Target, a DUF2845 domain-containing protein from Pseudomonadaceae: MMLFMSSLAIPALASMRCGTHLVDEGDSVEQVLERCGQPLSRIVNEPALRNNGVPKLNAARTEFWVYGPSGGVYRHLRFIDGKLVEIRLERK

Starting binder, a 93-residue minibinder: SERKIRRALDEMRRNLATVKLYLDVVRKKFKKRPPSKKQKKLLKEAEKIAKEMEKILKKAEASEDIKEAEKLIKEFNKLVKQMEKVFDELDDQ

The site centered on a target loop running from R50 to A60, with E25, D81 and the strand residue V85 also involved. The binder met it with helices 1 and 3, whose side chains surrounded the target's L57, while salt bridges reached the target's E25, D81 and R50. All structures and binding changes here come from computation, and none was confirmed by measurement. Each step made substitutions in the binder and was compared with the baseline, the best design up to that point.

The first step combined V19M, V80S and D91W, and scored far below the starting design. Both valines had rested against the target's L57, and D91 had paired with its R50. The variant could not be placed reliably on the target, so its new contacts are unknown. Crowding by methionine, a polar serine beside leucine and the lost charge are all possible causes.

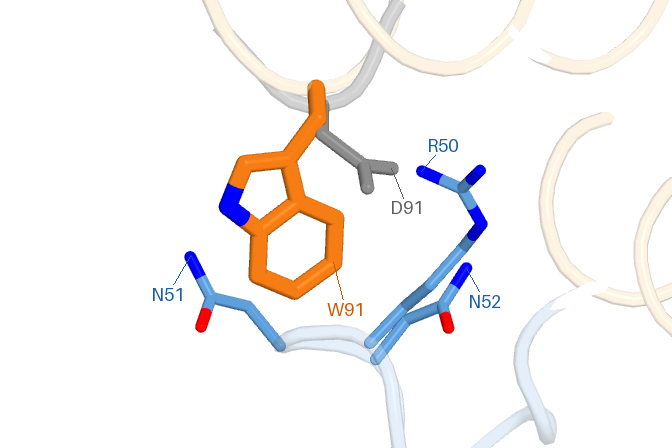
D91W near the target's R50, N51 and N52, with the variant laid onto the earlier pose, the old side chain in gray, the new in orange and the target in blue. In every panel, a dashed line is a polar contact in that particular model; the text follows the consensus of the predictions, so the two can differ.

R14H, on helix 1, was disfavored by the calculation. Arginine had lain against the target's A60 and formed a salt bridge with D81, which histidine only grazed. Being shorter and mostly uncharged, histidine was probably a poor partner for that carboxylate.

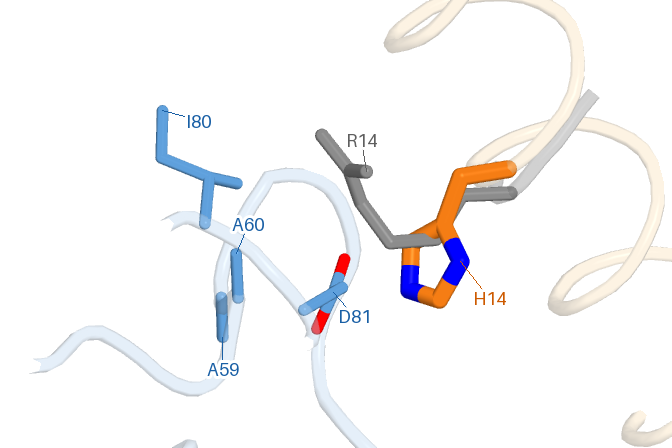
R14H with the target's A59, A60, I80 and D81.

Together, N15H, F87D and D88Q were predicted to bind much worse. N15 had hydrogen-bonded to the target's N58, including its backbone. On helix 3, F87 had leaned on the target's R50 and D88 had balanced its charge. No dependable model of the complex emerged, and with two regions disturbed at once, the loss could not be assigned to either.

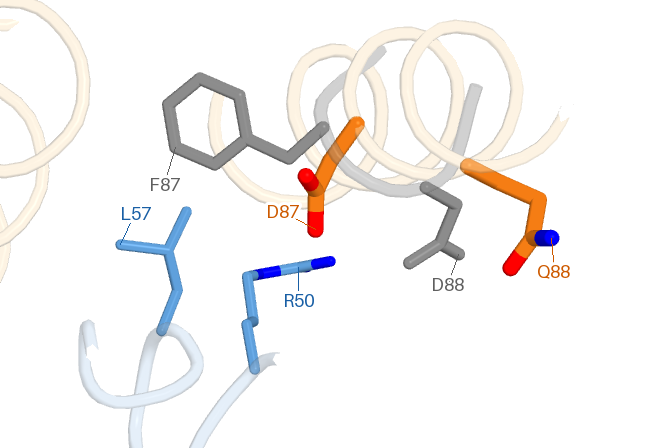
F87D and D88Q beside the target's R50 and L57, with the variant overlaid on the earlier pose.

R14Q scored below the baseline. Glutamine kept no lasting contact with the target, giving up both A60 and D81. Together with the histidine result, this suggested that polarity alone was not enough, and that the position needed arginine's reach, its charge or both.

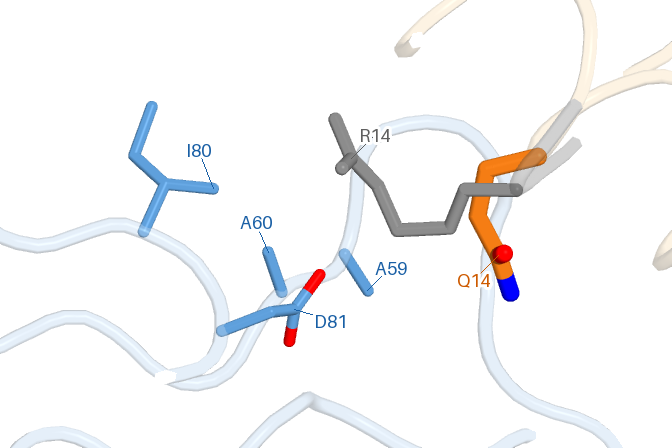
R14Q and the target residues A59, A60, I80 and D81.

The next step, R3K, R7L and K67P, scored about level with the baseline and was not kept. Lysine preserved the salt bridge from position 3 to the target's E25. Leucine gave up R7's bridge to E25 and its hydrogen bond to the backbone of the target's V85, but settled against that valine instead. The nonpolar contact may have offset the polar losses. Position 67 had no steady hold on the target in either form.

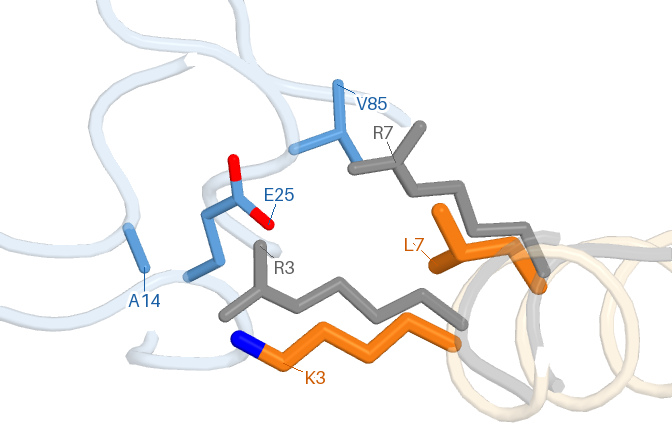
R3K and R7L with the target's A14, E25 and V85.

R7Y, N15Y and D91W were strongly disfavored as a set. Large aromatic rings replaced the side chains that had made polar links to the target's E25, V85, N58 and R50. The binder's placement became uncertain, leaving it unclear whether added bulk or missing bonds mattered more.

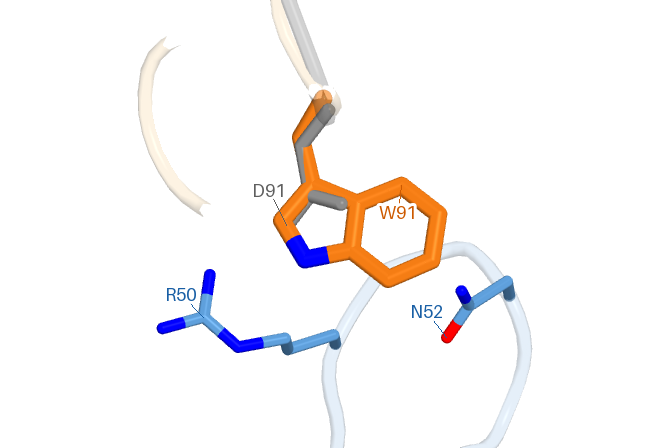
D91W near the target's R50 and N52, with the variant superimposed on the earlier pose.

V19F, alone on helix 1, was predicted to bind far worse. Valine had sat against the target's L57, and with phenylalanine the calculation found no convincing arrangement. Both residues are hydrophobic, so size or shape was the likely problem. Tight space here would also fit the first step, which included a longer methionine at this position.

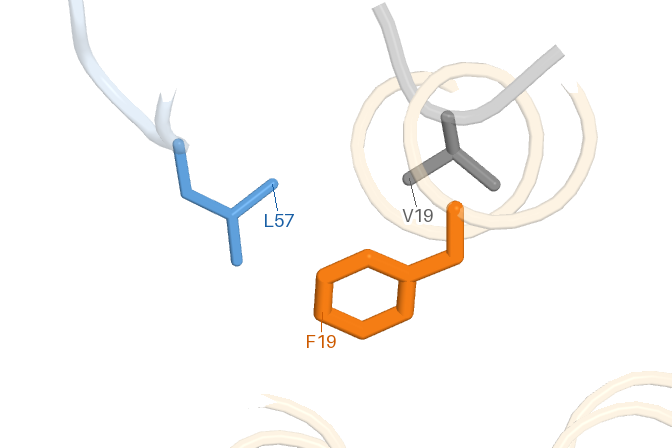
V19F next to the target's L57.

The combination of N15Q, V80L and D91S scored below the baseline. Glutamine, one carbon longer than asparagine, lost the hydrogen bonds to the target's N58 and only brushed the loop. L80 still met the target's L57, but S91 could not maintain the salt bridge to R50. The binder's R14 gained a hydrogen bond to the target's A59 backbone, apparently too little to compensate.

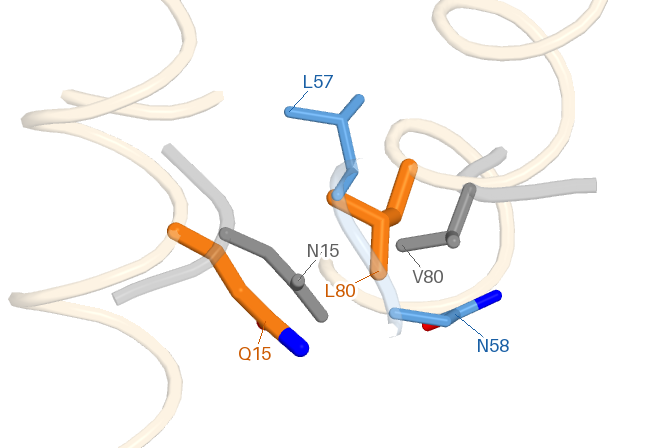
N15Q and V80L with the target's L57 and N58.

With R7N, N15D and D91V, predicted binding fell steeply. The model was too uncertain to show new contacts. Positions 7 and 91 lost the charges that had paired with the target's E25 and R50. At position 15, aspartate kept asparagine's shape but lacked its hydrogen-donating amide, which may have mattered beside the target's N58.

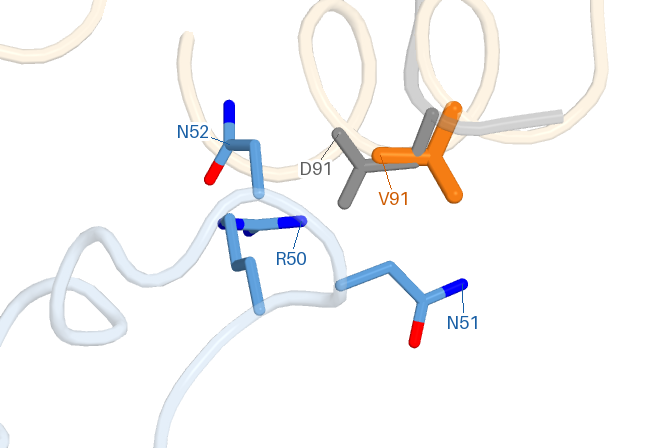
D91V by the target's R50, N51 and N52, with the variant placed on the earlier pose.

T18Y, on helix 1, was favored by the calculation and became the new baseline. Tyrosine retained threonine's contacts with the target's P55 and L57 and added a hydrogen bond to the backbone of A59. The binder's R14 also bonded to that backbone, while N15 lost some packing against N58 but kept its hydrogen bonds. Tyrosine probably suited this spot because its ring could cover nonpolar residues while its hydroxyl reached farther along the loop.

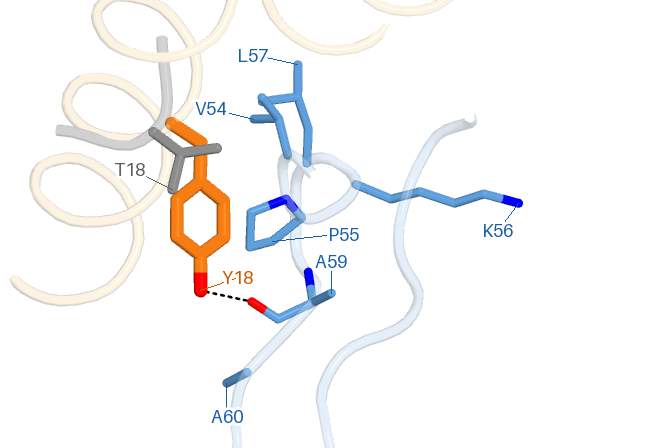
T18Y among the target's V54, P55, K56, L57, A59 and A60.

Added to that baseline, N15K, V80A and M83L were predicted to bind worse. Lysine still hydrogen-bonded to the target's N58, though no longer to its backbone, and A80 and L83 scarcely reached the target's L57. Elsewhere, the binder's R3 lost its bridge to E25 and Y18 its bond to A59. The damage was spread too widely to blame one substitution.

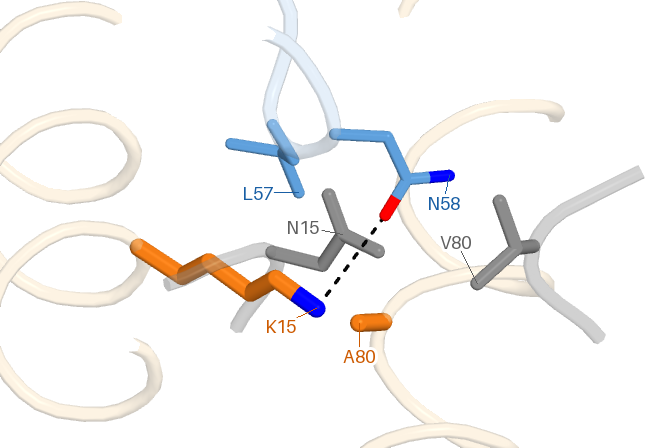
N15K and V80A beside the target's L57 and N58.

R7L, E11D and M83G scored above the baseline, and all three were carried forward. Leucine again exchanged R7's polar links for contact with the target's V85, and it removed a positive charge that had sat close to the target's R78. The binder's R3 picked up a hydrogen bond to the V85 backbone, and its V25 gained contact with V54. Meanwhile, D11 dropped a faint contact with N58, G83 hardly met L57, and the binder's N15 and Y22 lost packing against L57 and N52, respectively.

Relief of charge repulsion may have helped, but R7L had also appeared in a step that made no difference, so it cannot take the credit alone. The contacts did not explain any benefit from D11 or G83.

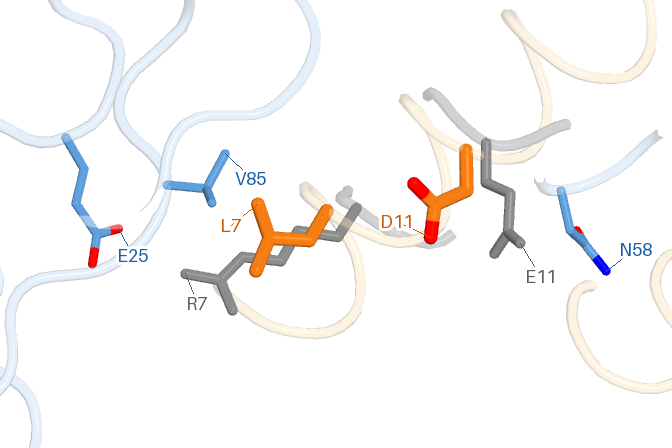
R7L and E11D with the target's E25, N58 and V85.

From there, L7I, F87I and D91K were heavily disfavored. L7 had touched the target's V85, F87 had spanned R50 and L57, and D91 had paired with R50. No trustworthy complex was obtained. Putting lysine beside an arginine could turn attraction into repulsion, although losing the aromatic ring or changing the branching at position 7 could also have contributed.

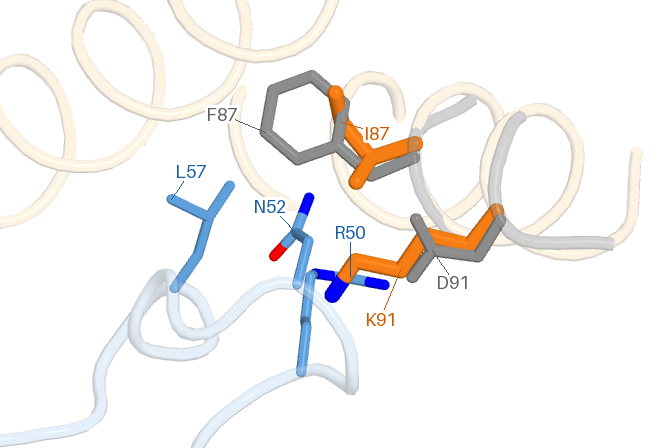
D91K and F87I near the target's R50, N52 and L57, with the variant laid over the earlier pose.

R14N, N15S and E84L scored well below the baseline, by a large margin. N14 and S15 only skimmed the loop, losing the bonds to the target's D81, A59 and N58. L84 kept contact with the target's L57 but lacked glutamate's bridge to R50 and its bond to the L57 backbone. The binder shifted: its Y18 found new contacts with R50, V54 and P55, while R3 and L7 let go of E25 and V85. The lost polar bonds had plausibly held the helices in register.

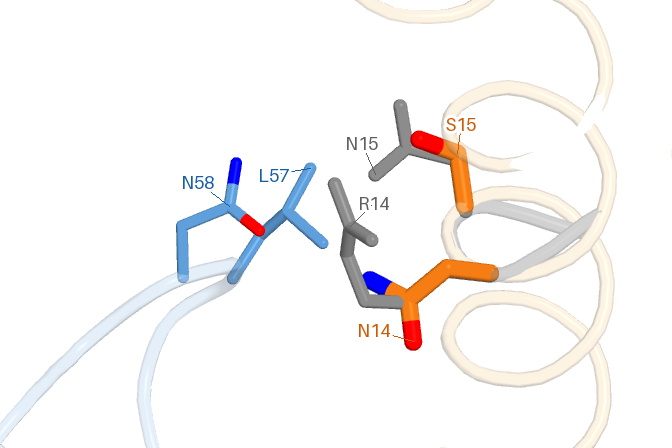
R14N and N15S with the target's L57 and N58, the old binder laid onto the new pose.

Y18M was predicted to bind worse. Methionine kept contact with the target's P55 but lost L57 and the hydrogen bond to the A59 backbone, while the binder's Y22 regained contact with N52. Neither threonine nor methionine had matched tyrosine, supporting the inference that both its ring and its far-reaching hydroxyl were useful.

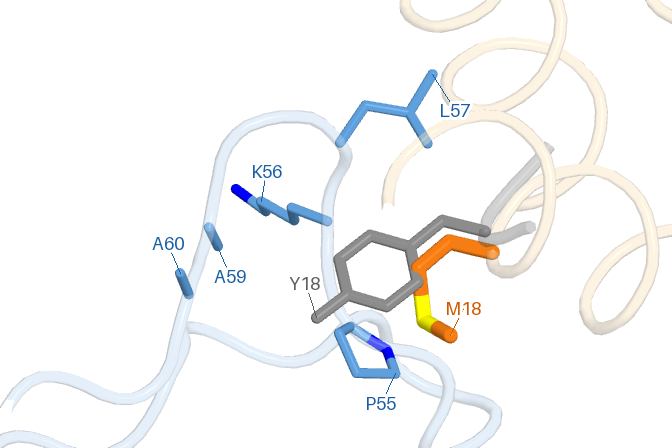
Y18M with the target's P55, K56, L57, A59 and A60.

D92A, near the end of helix 3, left the calculated outcome essentially unchanged, and the baseline stayed. Neither aspartate nor alanine made a persistent contact with the target. Unlike its neighbor D91, this acidic residue seemed to lie outside the interface.

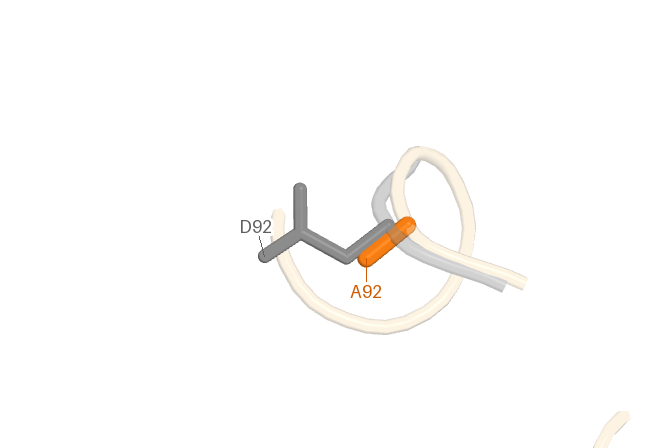
D92A, with no target residue close enough to be drawn.

The best design overall carried T18Y, R7L, E11D and M83G. It was predicted to bind better than the starting design, with a confidently modelled interface.

Its sequence: SERKIRLALDDMRRNLAYVKLYLDVVRKKFKKRPPSKKQKKLLKEAEKIAKEMEKILKKAEASEDIKEAEKLIKEFNKLVKQGEKVFDELDDQ

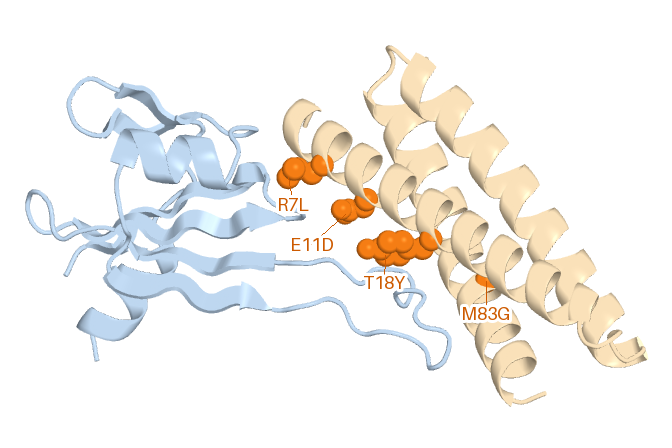
The whole final complex, with the target in pale blue, the binder in pale orange and side chains that differ from the start as orange spheres.

The predictions favor a binder that fits closely around the target's loop and bonds to its backbone. The clearest preferences, from single substitutions, were tyrosine at binder position 18 to cover P55 and L57 and reach A59, arginine at 14 to pair with D81, and a compact valine at 19 against L57. In the final model, the binder's V80, E84 and F87 also enclosed L57, while its L21, Y22 and V25 covered V54.

Other preferences rested on grouped substitutions or modelled contacts and are less certain. They favor asparagine at binder position 15 for the target's N58, and acidic side chains at 84, 88 and 91, with an aromatic at 87, around the target's R50. At the other end, a positive residue at 3 suited the target's E25, leucine at 7 suited its V85, and the binder's D10 paired with the target's K83. The calculations argue against bulk at 19, shorter neutral residues at 14 and trading away tyrosine at 18, and more tentatively against replacing N15 or removing the negative charges facing R50.